# Antibody edits against a PAE0736-like domain

The target is the PAE0736-like N-terminal domain-containing protein from Thermoproteus.

Target sequence: MAVILATTIGGKEAAIARDLCDCLYGQGDTAVVCEPISPGVFYAKFSDKSVLDRCLSMKYFKAMIKRVELYDGVSDSAPSQGYSRARRVGKYIFIKF

Starting Fv (heavy H: and light L:, each numbered sequentially; target residues carry no prefix): VH: QVQLVQSGAEVKKPGSSVKVSCKASGGPSGFFGLSWVRQAPGQGLEWMGWINPLKSKTNYAQKFQGRVIITADESSNTAYMELNSLKSEDTAVYYCAKNSMGFVEKGGKTVNIITYIWGQGTMVTVSS VL: DIVLTQTPLSLPVSLGDQASISCRSSQSLLHSDGDNYLHWYLQKPGQSPKLLIYKGSNLASGVPDRFSGSGSGTDFTLKISRVEAEDLGVYFCSQHVQKFRLTFGAGTKLELK

Predicted structure:
Amino acid sequence: MAVILATTIGGKEAAIARDLCDCLYGQGDTAVVCEPISPGVFYAKFSDKSVLDRCLSMKYFKAMIKRVELYDGVSDSAPSQGYSRARRVGKYIFIKF
Amino acid sequence: QVQLVQSGAEVKKPGSSVKVSCKASGGPSGFFGLSWVRQAPGQGLEWMGWINPLKSKTNYAQKFQGRVIITADESSNTAYMELNSLKSEDTAVYYCAKNSMGFVEKGGKTVNIITYIWGQGTMVTVSS
Amino acid sequence: DIVLTQTPLSLPVSLGDQASISCRSSQSLLHSDGDNYLHWYLQKPGQSPKLLIYKGSNLASGVPDRFSGSGSGTDFTLKISRVEAEDLGVYFCSQHVQKFRLTFGAGTKLELK
């Protein structure tokens, strides 16, 4: 599974995370995980990029989501090596290999 | 949170059709997928079918194939279930329901759960 | 299609009794993430179903601890340690593995003797 890190208006992150995962689940990605992290920030784990892109293309998500960054994984601990990029947000580390 | 409001109760004769509406408010609706479920008096919950408005696709339970038509109108955020060739056995409460991702705090962690948001139900009585 | 078989279909009890309700699935509900995607609902007359237990064993918010869920894979059990009047109604298990399907067991009616 892959991960996006998304930015929204502060205070809306829980509602928008729920709405995005509802879309992903409703389109067939039944193993999705979404979690608000901090004001205006949430992540979503997904399995199908075409489904994600279809959801994100909707007017609602275009209006409510400011920025989306794609990562290969999310963890609560740093890997020792084997990645090209890592970003800490709250207690999570987002990793790109 | 999304609310689902259904059309009012109906009394129908055998052989006729009924069309029940389900209007969503309070967020994006209709594009996630919506199920229709019925419950005959004193009986269990019976899934009838599902619509994916984003892909304009439907999936019907075998029992209802050929008798049920589920549609959605994105401009009004309203889904419809039409059941044709009504019989007395079709007397039931008809519900619309959509999945809703919940976030629950447990042991200092946020846990995702899949739940459902239900409409209030629509009683359809089929009698001669 | 996943088939859920509940037993018993009717469970007469006296208040204060222990109650046990079974749900068997035709296919495993254990997901690769280690969670069982089975929920339990209680439906009281004139109401829509309300979530009691999610992912096999976790109590929903506000559900008293006299309720418990157990099991994994294909066999699941809901227990009530001491039945109270507000516990009467119809209990449904539901699977959430099969996409686009809202599948329920036939229900177990918990009723007074």

All structures and binding verdicts here come from computation rather than experiment.

## H:F31K/H:F103L

H:F31 in CDR-H1 grazes Q27, while H:F103 in CDR-H3 lies against A17, R18 and C34, between a helix and a strand.

In this mutant, predicted recognition of the target is poorer. H:K31 reaches M58, but H:L103 only brushes C34, and H:T110 leaves E35. Leucine may be too small to bridge helix and strand, though neither edit is tested alone.

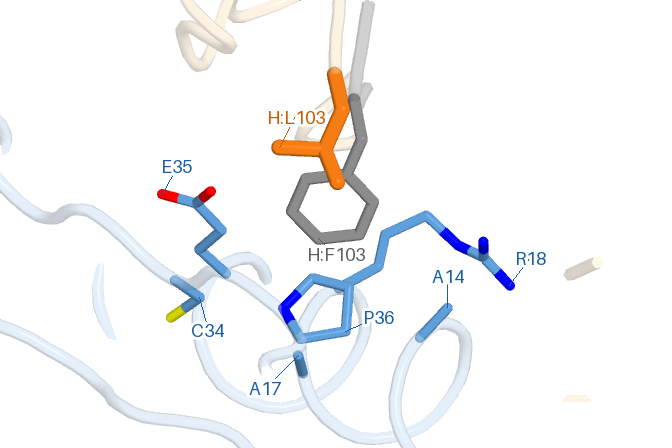
H:F103L near A17, R18 and C34, with the old side chain gray, the new one orange and target residues blue. The close-ups each come from a single predicted structure, whose polar contacts are dashed; some don't hold up in repeat predictions, and the text doesn't count them.

## H:F32I/H:L54I

H:F32 covers D22, C23 and F61. H:L54 in CDR-H2 rests against Q27, R54 and M58.

Flag on H:F32I/H:L54I: possible affinity loss in the model. H:I54 keeps the leucine's partners, while H:I32 shifts to G26. H:S29 gains a hydrogen bond to D22, but those from H:N52 to Q27 and H:N99 to the D22 backbone disappear. The β-branched side chains may unsettle the surrounding loops.

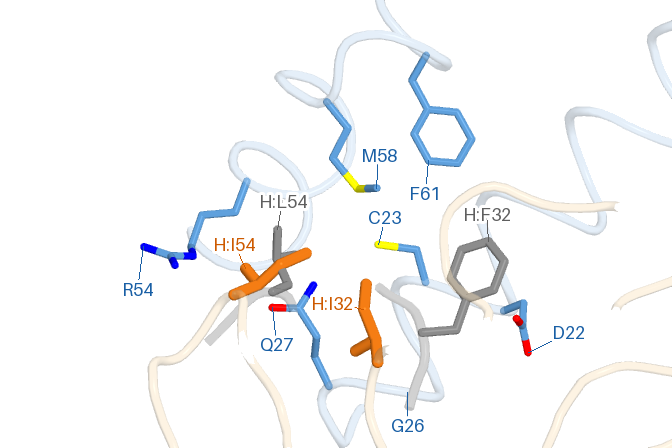
H:F32I/H:L54I with D22, C23, G26, Q27, R54 and M58.

## H:P28F/H:N99F/H:Y116V

H:P28 contacts D19 and Y60. In CDR-H3, H:N99 hydrogen-bonds to the D22 backbone and leans on Y25, which H:Y116 skims.

With these edits in place, the binder is predicted to fall far short of the baseline. It cannot be placed reliably, so there are no contacts to explain why. Losing a rigid proline or crowding H:99 could contribute.

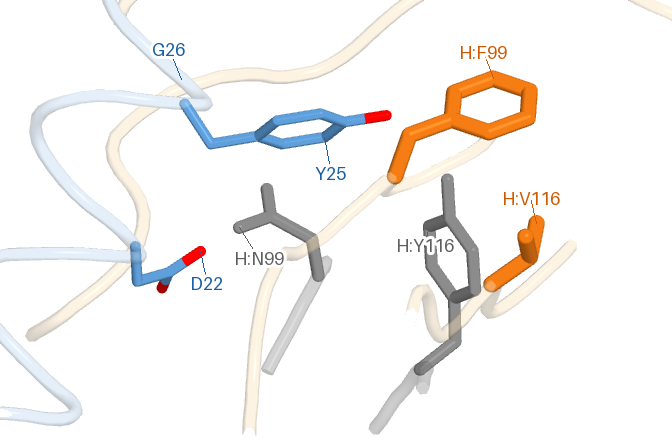
H:N99F and H:Y116V near D22, Y25 and G26.

## H:N99F/H:T115S

H:N99, the partner of D22 and Y25, is changed along with H:T115, which has no stable target contact.

In this variant, modelled recognition is poorer. H:F99 touches both partners but cannot make the side-chain hydrogen bond. H:N112 also loses its bond to the C34 backbone, and L:F100 leaves G28. The bulky ring plausibly displaces its neighbours, although H:S115 could affect loop shape too.

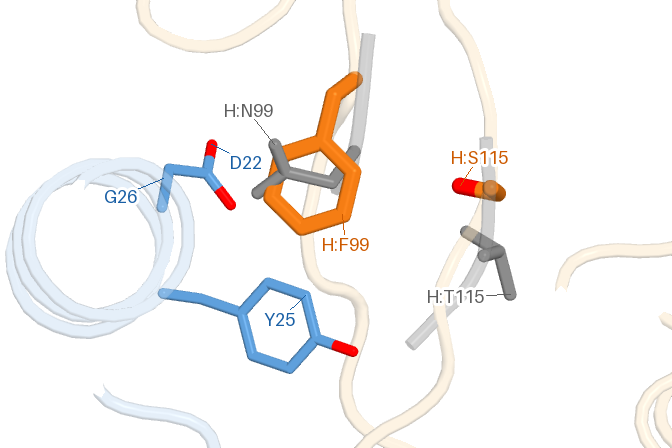
H:N99F/H:T115S with D22, Y25 and G26.

## H:F32E/H:W50E/H:K55D

H:F32 sits over D22, C23 and F61, and H:W50 lightly touches G26. H:K55 lies against the like-charged R54.

Flag on this triple edit: a large predicted affinity loss, with no trustworthy bound arrangement. Aspartate might complement R54, but the mutant also trades two aromatics for acids facing a helix that carries D19 and D22. Repulsion and lost packing are both plausible.

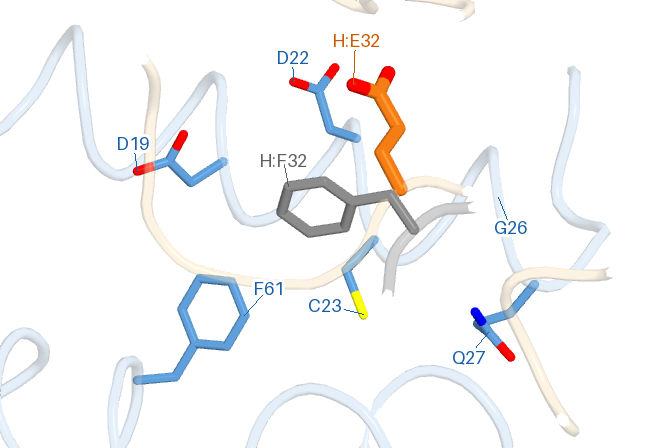
H:F32E near D19, D22 and C23, with the mutant superimposed on the earlier design's pose.

## H:F31N/H:F32G

H:F31 has only its glancing contact with Q27, whereas H:F32 engages D22, C23 and F61.

With H:F31N/H:F32G in place, the binder is expected to roughly match the baseline, which stays unchanged. H:G32 makes little contact, but H:N31 hydrogen-bonds to the D19 and C23 backbones and nestles against C23, M58 and F61. H:F103 slides from A17 and R18 toward C21 and V33. The asparagine seems to compensate for the missing ring.

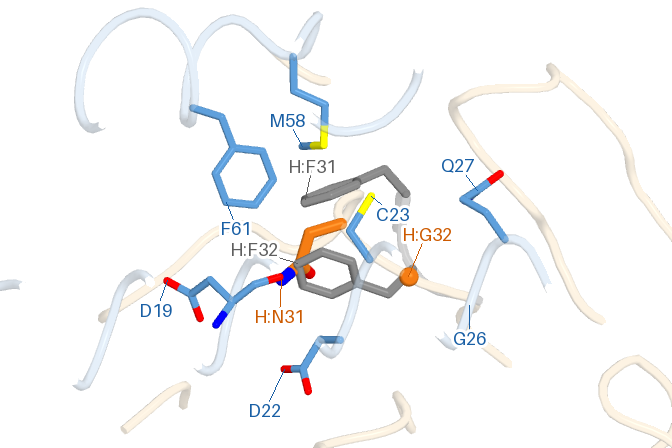
H:F31N/H:F32G with D19, D22, C23, M58 and F61.

## H:L54F/L:F100W

H:L54 meets Q27, R54 and M58, and L:F100 in CDR-L3 rests on the loop residue G28.

In this mutant, computed recognition is poorer. H:F54 adds C23, and L:W100 moves to Y25 and G26. Meanwhile H:K55 leaves R54 and H:N99 loses its bond to D22. The larger rings may shift the fit around the end of the helix.

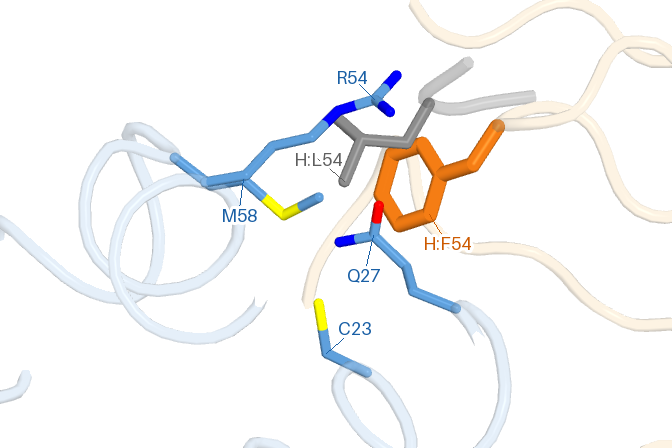
H:L54F with C23, Q27, R54 and M58.

## H:N99Y/H:S100F/H:I114V

In CDR-H3, H:N99 contacts D22 and Y25, H:S100 grazes R18 and D22, and H:I114 leans on Y25.

Flag on these edits: a large modelled affinity loss. No dependable complex emerges, so the cause is uncertain. Adjacent large aromatics may leave the loop too little room against the helix.

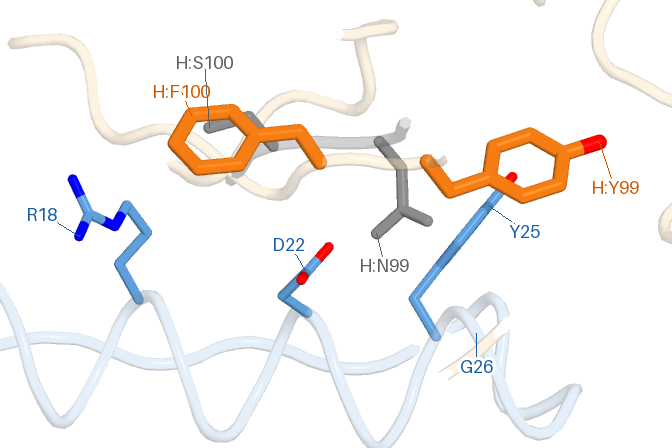
H:N99Y and H:S100F near R18, D22 and Y25.

## H:N52S/H:M101I

H:N52 in CDR-H2 hydrogen-bonds to Q27. H:M101 touches C21 and bonds to D22 through its own backbone.

With H:N52S/H:M101I in place, the binder is predicted to outbind the baseline, and it becomes the new one. H:S52 keeps the Q27 bond and adds one to the G26 backbone. H:I101 retains the methionine's contacts and also presses against D22, while H:K55 moves away from R54. Compact side chains may allow a closer fit, and easing the charge repulsion could help.

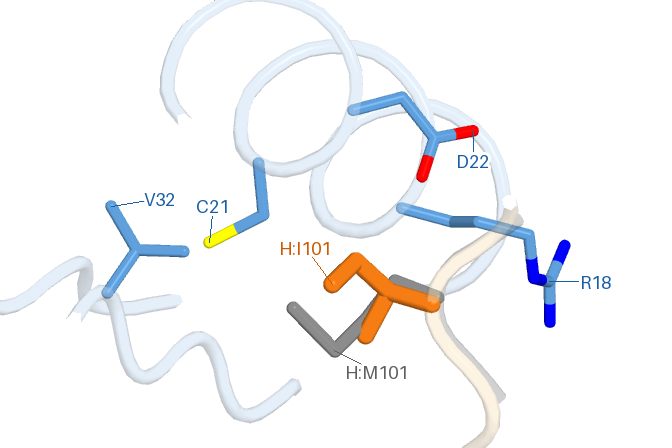
H:M101I with R18, C21, D22 and V32.

## H:K55L/H:I114Q

H:K55 now lies along Q27 and hydrogen-bonds with it. H:I114 contacts Y25.

In this variant, predicted recognition is better, and both edits join the baseline. H:L55 stays against Q27 without the hydrogen bonds, and H:Q114 bonds to the V32 backbone. H:L54 gains C55 and L:H31 gains A31, although H:S52 loses its G26 bond. A neutral side chain near R54 and an amide able to reach loop backbone are both plausible benefits.

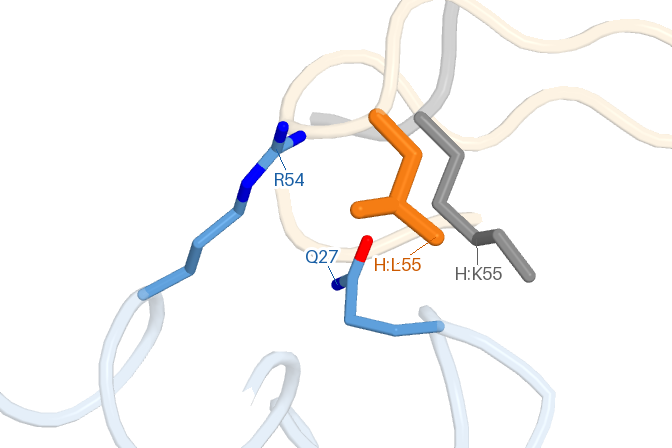
H:K55L with Q27 and R54.

## H:F31K/H:F32Y/H:N99H

In this baseline, H:F31 makes no lasting contact. H:F32 covers D22, C23, M58 and F61, and its backbone bonds to Q27. H:N99 touches Y25 but no longer bonds to D22.

Flag on H:F31K/H:F32Y/H:N99H: possible affinity gain in the model, and all three edits carry forward. The Q27 backbone bond passes to H:K31, H:Y32 largely withdraws, and H:H99 stays on Y25. H:S100 gains a hydrogen bond to D22, H:I101 reaches V32 and L:Y37 reaches A31, while H:Q114 releases V32.

The benefit may come from reseating the loops, with no single edit isolated. H:F31K also appeared in the first mutant, which makes H:F103L the likelier liability there.

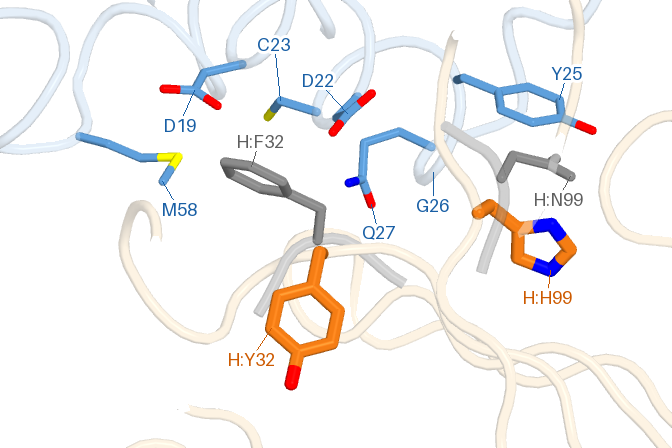
H:F32Y and H:N99H with D22, C23, Y25 and Q27.

## H:N112F/L:K99V

H:N112 lies on the strand at V33 and hydrogen-bonds to the C34 backbone. L:K99 touches G28.

With this pair in place, the binder is expected to underperform the baseline by a wide margin. H:F112 gives up the strand bond and moves onto A17, R18 and C34, the patch H:F103 uses. L:V99 adds Y25 and T30, and H:K109 pairs with E35 but approaches the like-charged K91. H:W50 loses the hold it has developed on Y25 and G26. The added hydrophobic contact apparently cannot replace those anchors.

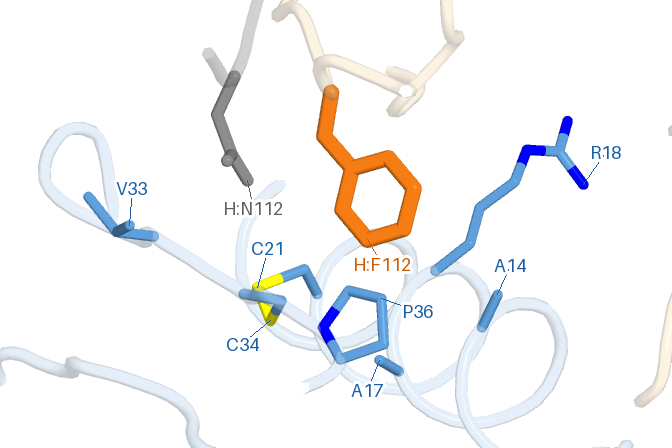
H:N112F with A17, R18, V33 and C34.

## H:S100R/L:V97D

H:S100 hydrogen-bonds to D22, and L:V97 in CDR-L3 brushes T30.

In this mutant, modelled recognition is far poorer. H:R100 forms salt bridges with D19 and D22 but crowds the positive R18. H:K98 loses its own D22 salt bridge, and H:W50 no longer rests against Y25 and G26. Arginine probably competes with the existing lysine. L:D97 still only skims T30, though its charge may also carry a cost.

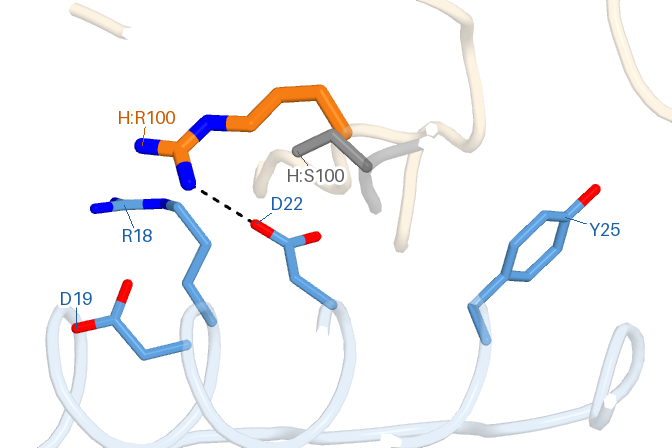
H:S100R with R18, D19 and D22.

## H:H99R/H:F103H/L:Y37I

H:H99 contacts Y25, H:F103 spans A17, R18 and C34, and L:Y37 in CDR-L1 touches A31.

Flag on these edits: possible loss of predicted affinity. H:R99 adds G26, but H:W50 loses its packing there and on Y25, and H:K31 loses its Q27 bond. H:H103 hydrogen-bonds to R18 while abandoning A17 and C34, and L:I37 falls out of contact. As with leucine, a smaller residue at H:103 seems unable to span the patch, though the other edits may share the cost.

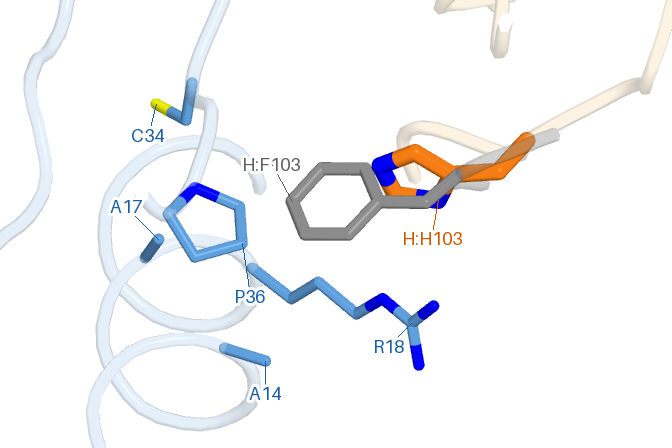
H:F103H with A17, R18 and C34.

## H:S29P/L:H96S

H:S29 grazes M58, and L:H96 lightly touches Y25 and T30.

With H:S29P/L:H96S in place, the binder is computed to about match the baseline, so neither edit is kept. The new residues make the same faint contacts, suggesting that these positions contribute little directly.

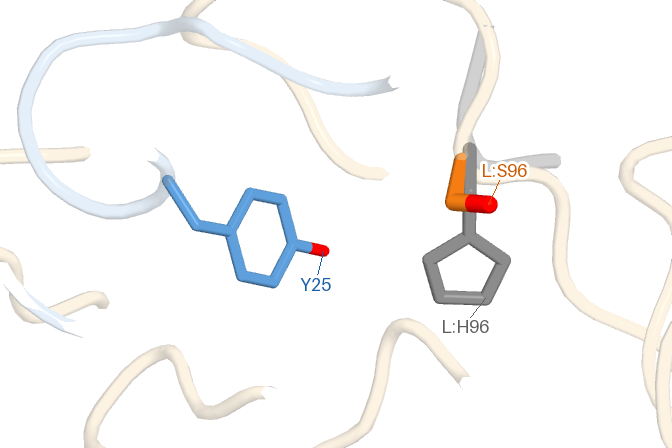
L:H96S beside Y25.

## What the predictions favor

The best design carries H:F31K/H:F32Y/H:N52S/H:K55L/H:N99H/H:M101I/H:I114Q. It is predicted to bind far better than the starting Fv, with a confidently modelled interface.

Final sequence: VH: QVQLVQSGAEVKKPGSSVKVSCKASGGPSGKYGLSWVRQAPGQGLEWMGWISPLLSKTNYAQKFQGRVIITADESSNTAYMELNSLKSEDTAVYYCAKHSIGFVEKGGKTVNIQTYIWGQGTMVTVSS VL: DIVLTQTPLSLPVSLGDQASISCRSSQSLLHSDGDNYLHWYLQKPGQSPKLLIYKGSNLASGVPDRFSGSGSGTDFTLKISRVEAEDLGVYFCSQHVQKFRLTFGAGTKLELK

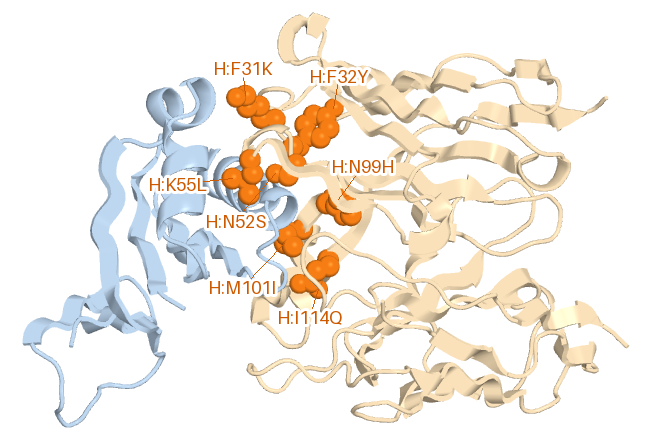
The final complex, with the target pale blue, the binder pale orange and changed side chains as orange spheres.

The predictions favor a close fit along the helix from A17 to Q27. D22 takes a salt bridge from H:K98, a hydrogen bond from the small H:S100 and another from the backbone of the hydrophobic H:I101. Y25 is surrounded by H:W50, H:H99, H:I101 and H:Q114, with the tryptophan also bonding to the G26 backbone. Q27 suits a small polar residue at H:52, a backbone bond from H:31 and leucines at H:54 and H:55, which extend to the helix bearing V51, R54 and C55.

Toward the strand, the models prefer phenylalanine at H:103, bridging A17, R18 and C34. Amides at H:112 and H:114 bond to the C34 and T30 backbones. At the edges, H:P28 meets D19 and Y60, and the light chain covers G28 and A31.

Because edits always come in groups, the cautions are inferences. The predictions discourage phenylalanine, tyrosine or arginine at H:99, bulk at H:100 or H:112, a smaller residue at H:103, and several acids at once in CDR-H1 and CDR-H2. New contacts tend not to pay when they displace H:W50, the H:K98 salt bridge or the hydrogen bond to the strand.